Designing a minibinder against a DUF6922 domain

The binder covers a mostly helical surface of a DUF6922 domain-containing protein from Bacteroidota, where hydrophobic side chains lie among polar and charged ones. It is a helical minibinder of 73 residues.

Target sequence: MNTPKPHITDLSSHIFWDTDINSLDFESDAKLITHRVLEYGVLSDWQLIKKFYGLPKIKEIAVSLRTLDDVTLAFLCTIFHLQKTDFRCYRLRQSTGNSWTY

Starting binder: NEEELEELIAELKKAIKAIKEIVKKKKISPEEWEKIKEKAIFLAQIFSEKNGYFFSEDEAKEIVDKLLDSEEN

Modelled complex:
């Protein structure tokens, strides 16, 4: 056990509008948590997931997400020095021909 | 050090330019525009922190606003 496990309630409640936040686990729900922080979070949320997951894991999760809005995608390309084609969400859009995924 | 800051700003400018292109293509409402600006401010803070700088929310807002306005004049 390396880093103390944060409480899920340390994250902003507004990013989990559709879920009982108490049902989430920081370790097993890392993909959902990271997705919500990147798209809807604030700086304190980012700092928390950066400390617990680390930048390499956040990068791995981000490129694996099925959906990211265009603004978030553009910044993540810059932040991680990646191309849009490195992201699953971008490749899925190209295959479906739709910039909006449902 | 100051070269690193200049590189940070140049990368942010590139990301902001991409946002302007997205906005241009989509014809977004003023409300959607405000949400995009808030997101850009958050992402600029993330970017500065990753690169060893630490922009406050006010500093990030100032930079984002300046970069968004630079080509509209």
């Amino acid at each position: 056990m390396n880093t103390p496990k944060p409480h899920i309630t340390d994250l902003s409640s507004h990013i989990f509008w559709d879920t009982d936040i108490n049902s989430l686990d920081f370790e097993s729900d890392a993909k959902l948590i990271t997705h919500r922080v990147l798209e809807y979070g604030v700086l304190s949320d980012w700092q928390l997931i950066k400390k617990f997951y680390g930048l390499p894991k956040i990068k791995e999760i981000a490129v694996s997400l099925r959906t990211l809005d265009d603004v978030t995608l553009a910044f993540l390309c810059t932040i991680f020095h990646l191309q849009k084609t490195d992201f699953r969400c971008y490749r899925l859009r190209q295959s479906t021909g739709n910039s909006w995924t449902y | 050090n100051e070269e690193e800051l200049e590189e940070l700003i140049a990368e942010l400018k590139k990301a902001i330019k991409a946002i302007k292109e997205i906005v241009k293509k989509k014809k977004i409402s003023p409300e959607e525009w405000e949400k995009i600006k808030e997101k850009a401010i958050f992402l600029a803070q993330i970017f500065s922190e990753k690169n060893g700088y630490f922009f406050s929310e006010d500093e990030a807002k100032e930079i984002v606003d300046k970069l968004l306005d630079s080509e509209e004049n």

Every structure here is computed, and every verdict on binding comes from a prediction rather than an experiment. Each round mutates the reference, the best binder so far, and is compared with it.

Round 1. What follows from K to Q at position 39, F to M at 42, E to Q at 49 and F to H at 54? Binder K39 grazes target E39 and T72, F42 rests against target L43 and W46, and E49 forms a salt bridge with target K50. Binder F54 has no lasting contact. Prediction: binding weakens sharply, and no reliable pose emerges. Losing the ring at 42 may matter, but no mutation is isolated.

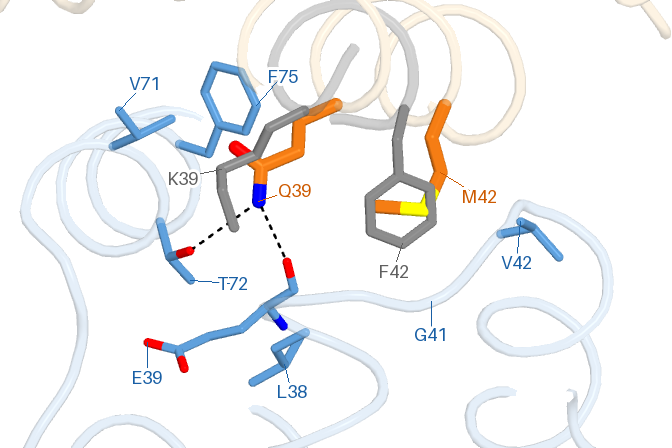
F to M at 42 and K to Q at 39 near target L38, V42 and F75, with old side chains gray, new ones orange and the target blue. These views use one predicted model apiece and draw its polar contacts as dashes; the discussion ignores those that don't recur across predictions.

Round 2. How do A to N at position 15, I to M at 16, Q to N at 45 and D to A at 58 fare? Binder A15 brushes target T78 and Q45 brushes target L43, while the others make no regular contact. Prediction: together they weaken binding. Binder N15 hydrogen-bonds to target T78, M16 grazes target F75 and N45 grazes target Q47. These contacts do not explain the loss.

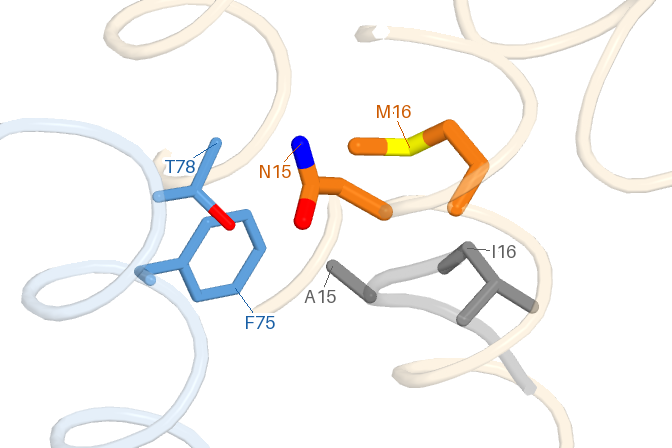
A to N at 15 and I to M at 16, beside target F75 and T78.

Round 3. What about I to F at position 19, where the first helix leans on target F75? Prediction: binding weakens. The ring reaches target V71 as well as F75, but binder I36 loses V71. In this pose, the larger side chain may displace its neighbour.

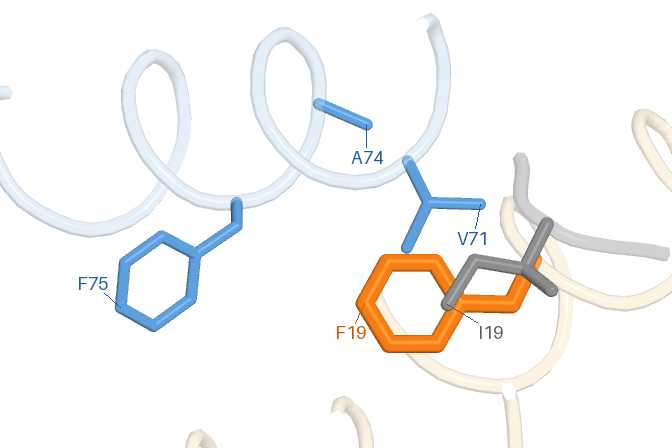
I to F at 19, with target V71, A74 and F75.

Round 4. What comes of A to W at position 18, I to V at 19, F to S at 42 and E to N at 49? Binder A18 has no regular partner, while the others meet target F75, L43 and W46, and K50, respectively. Prediction: a large weakening, with no dependable pose. Shrinking the hydrophobic side chains at 19 and 42 is a plausible cause, though unproven.

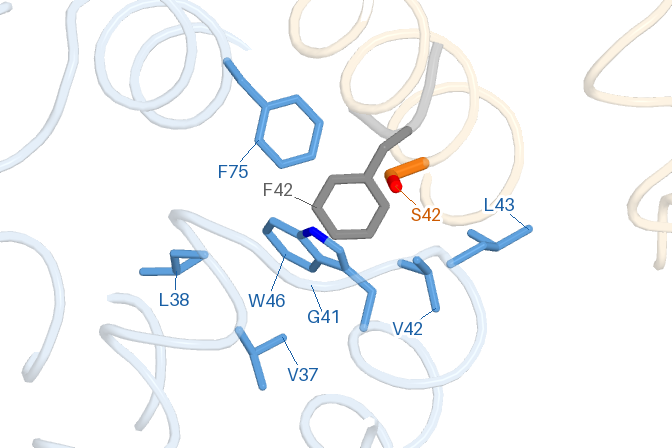
F to S at 42, near target V42, L43, W46 and F75.

Round 5. Does I to R at position 16 matter, given that this first-helix isoleucine has no consistent target contact? Prediction: it weakens binding and leaves the pose uncertain. Perhaps a charge here disturbs the binder's own packing.

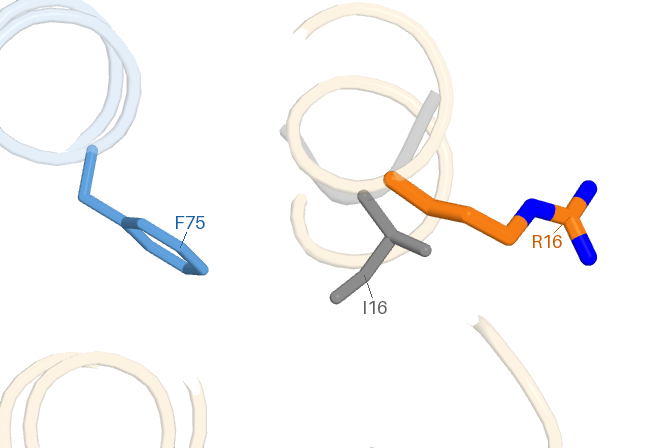
I to R at 16, near target F75.

Round 6. What happens with I to F at position 19, I to M at 41, Q to D at 45 and L to V at 68? Binder I19 contacts target F75 and Q45 skims target L43; the others have no stable partner. Prediction: binding strengthens, and this becomes the reference. The pose shifts. Binder D45 hydrogen-bonds to target W46 and Q47 and forms a salt bridge with target K50. Binder M41 meets target L43, F19 spans target A74, F75 and T78, and binder K35 pairs with target D69. The acid appears well matched to its polar site, but the credit is shared. F19, unfavourable alone, evidently depends on context.

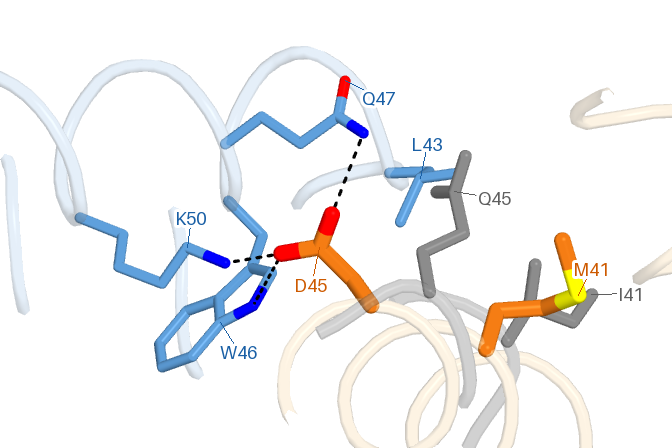
Q to D at 45 and I to M at 41 by target L43, W46, Q47 and K50, with the old binder overlaid on the new pose.

Round 7. Next, what of K to R at position 35, K to Y at 39, E to N at 49 and E to A at 57? Binder K35 pairs with target D69 and E49 with target K50. Binder K39 hydrogen-bonds to the target L38 backbone and lies along T72 and F75, while binder E57 touches target L43. Prediction: the set weakens binding. Binder R35 turns to the backbone of target L38, E39 and G41, and Y39 adds a hydrogen bond to target T72. The lost salt bridges may outweigh these gains.

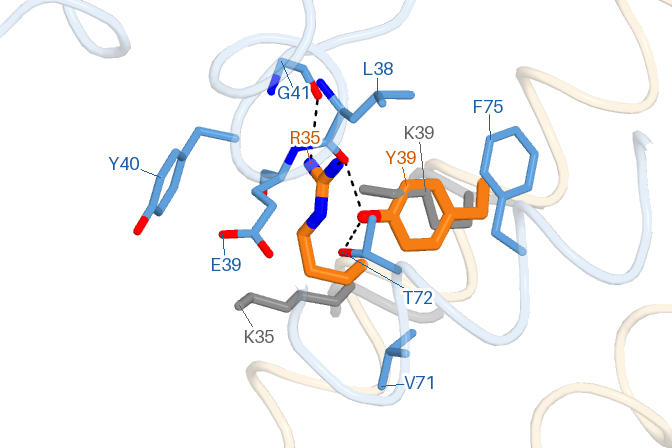
K to Y at 39 and K to R at 35, among target L38, E39, G41 and T72.

Round 8. Does E to N at position 2, away from the interface, make a difference? Prediction: binding is essentially unchanged. The asparagine does not engage the target either, and the reference stays.

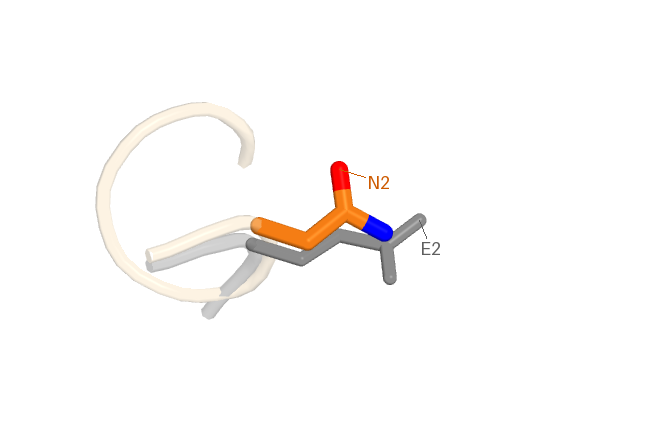
E to N at 2, with no target residue close enough to draw.

Round 9. What does L to A at position 43 do, where the second helix only grazes target F75 and I79? Prediction: it greatly strengthens binding and is carried forward. Binder A43 sits against target F75, binder F19 and K39 reach target V71, and binder F42 reaches target G41. A smaller side chain probably lets the helix settle closer.

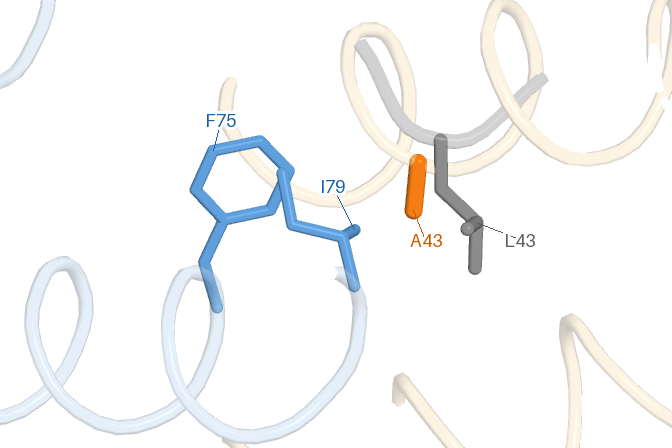
L to A at 43, facing target F75 and I79.

Round 10. How about K to E at position 50, a binder lysine that now has no lasting target contact? Prediction: binding holds about level, so the reference stays. The glutamate finds no partner either, which may be why reversing the charge matters little.

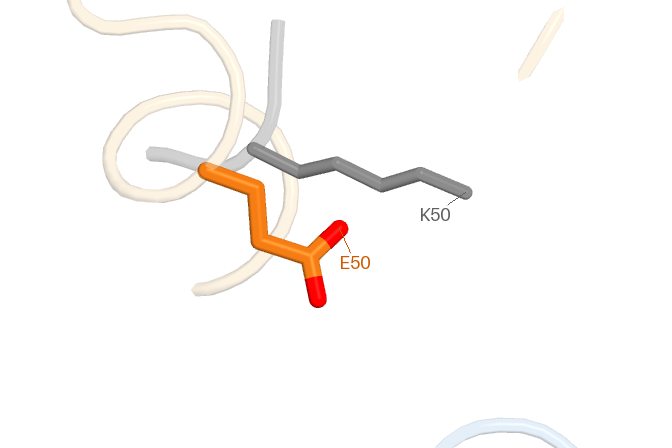
K to E at 50, with no target residue within drawing range.

Round 11. What changes with I to L at position 46, which nestles against target W46, L55 and I79? Prediction: no appreciable change in binding, and no new reference. Leucine loses target W46 but keeps L55 and I79, suggesting that either hydrophobic shape serves.

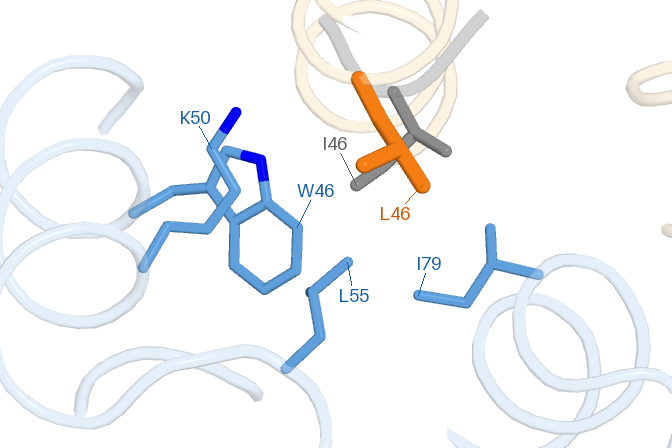
I to L at 46, among target W46, K50, L55 and I79.

Round 12. And A to S at position 18, which lightly touches target A74 and T78? Prediction: binding stays much the same, as does the reference. Serine makes the same faint contacts and is probably small enough to fit.

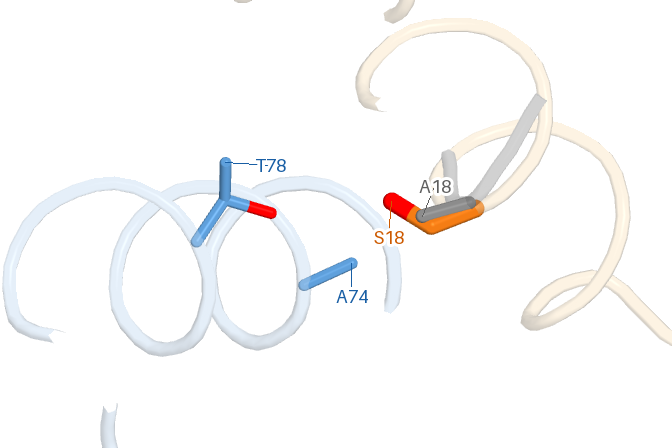
A to S at 18, beside target A74 and T78.

Round 13. What is the effect of E to M at position 49, the glutamate paired with target K50? Prediction: binding neither strengthens nor weakens noticeably, and the glutamate is retained. Methionine lies along target K50 instead. This salt bridge seems replaceable, so its loss alone is a doubtful explanation for rounds 1, 4 and 7.

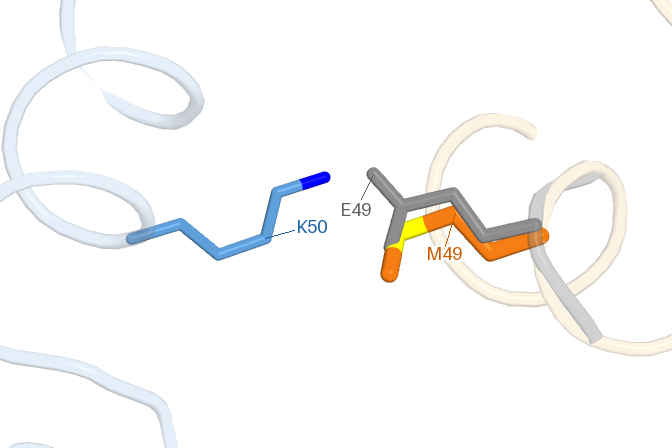
E to M at 49, next to target K50.

Round 14. How does A to N at position 15, at the edge of target T78, fare by itself? Prediction: it strengthens binding and joins the reference. Asparagine makes fuller contact with target T78, the likeliest reason. Binder I22 also gains target K84, but it does so in neutral rounds 10 and 11 too. The loss in round 2 may reflect the accompanying mutations or the earlier pose.

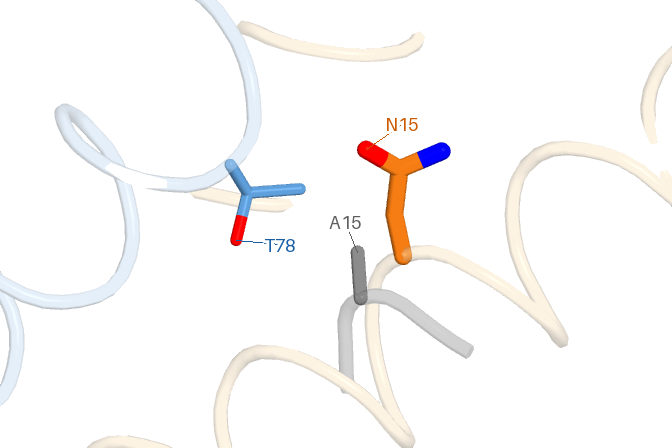
A to N at 15, against target T78.

Round 15. What about A to T at position 18, where the alanine now just brushes target T78? Prediction: weaker binding. Threonine presses on target T78, and binder I22 loses its side-chain contact with target K84. A branched residue may crowd a spot that accommodates alanine or serine.

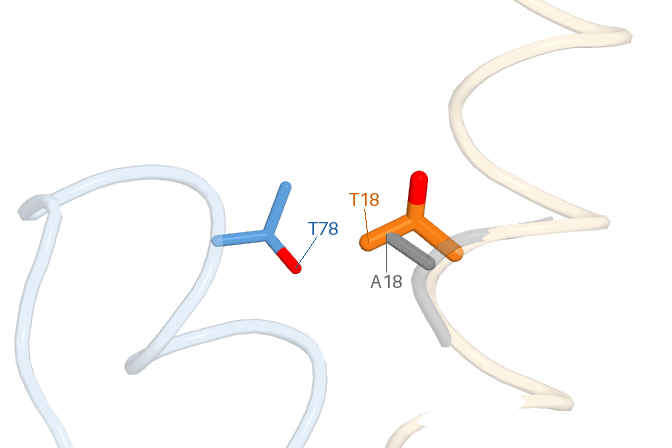
A to T at 18, beside target T78.

Round 16. What follows K to I at position 39, whose lysine bonds to the target L38 backbone and lies across T72 and F75? Prediction: this mutation weakens binding. Isoleucine contacts target V71 and F75 but gives up T72 and the hydrogen bond. Lysine's long, flexible chain and charged tip seem to suit this site.

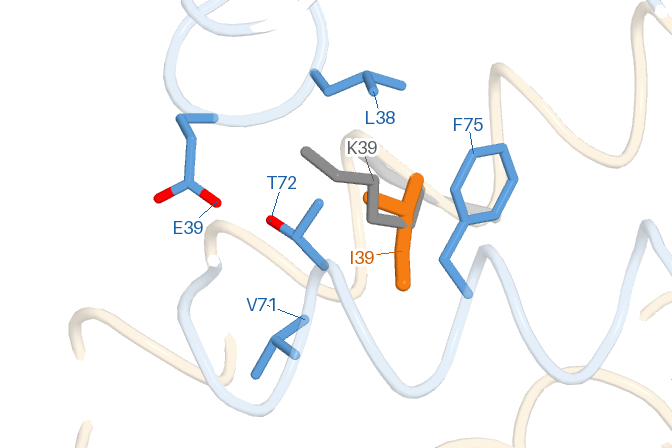
K to I at 39, among target L38, V71, T72 and F75.

Round 17. What does A to L at position 43 do, with the alanine now lightly touching target F75? Prediction: binding weakens greatly. Leucine contacts target F75 and T78, yet binder K25 loses its salt bridge to target D70. As round 9 suggests, bulk here probably props the surfaces apart.

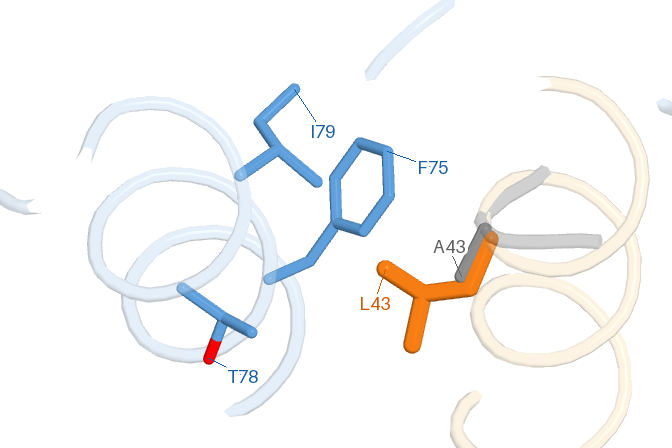
A to L at 43, facing target F75, T78 and I79.

The best design is the reference from round 14, which carries N15, F19, M41, A43, D45 and V68. It is predicted to bind far more strongly than the starting binder, with a confidently modelled interface.

Final binder: NEEELEELIAELKKNIKAFKEIVKKKKISPEEWEKIKEKAMFAADIFSEKNGYFFSEDEAKEIVDKLVDSEEN

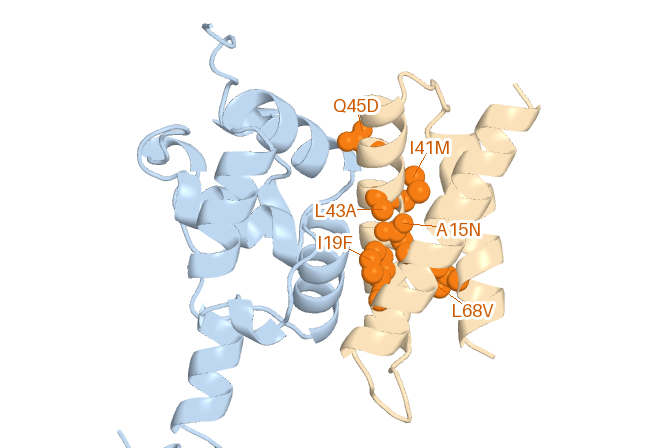
The final complex, with the target pale blue, the binder pale orange and the mutated side chains as orange spheres.

The predictions favor hydrophobic cover for target V71, A74 and F75, supplied by binder F19, I22, V23 and I36, and for target L43, W46 and I79, supplied by binder M41, F42 and isoleucine or leucine at 46. The clearest preference is for a small side chain at binder position 43, opposite target F75. Binder position 15 favors asparagine against target T78, position 18 alanine or serine, and position 39 lysine. The favored design also places binder D45 by target W46, Q47 and K50, and binder K25 and K35 by target D70 and D69, although none of these is tested alone.

The predictions argue against leucine at binder position 43, threonine at 18, isoleucine at 39 and, in the starting design, arginine at 16. Replacing binder F42 is suspect, though it is tried only in combination. Binder positions 2, 49 and 50 tolerate the single mutations tried.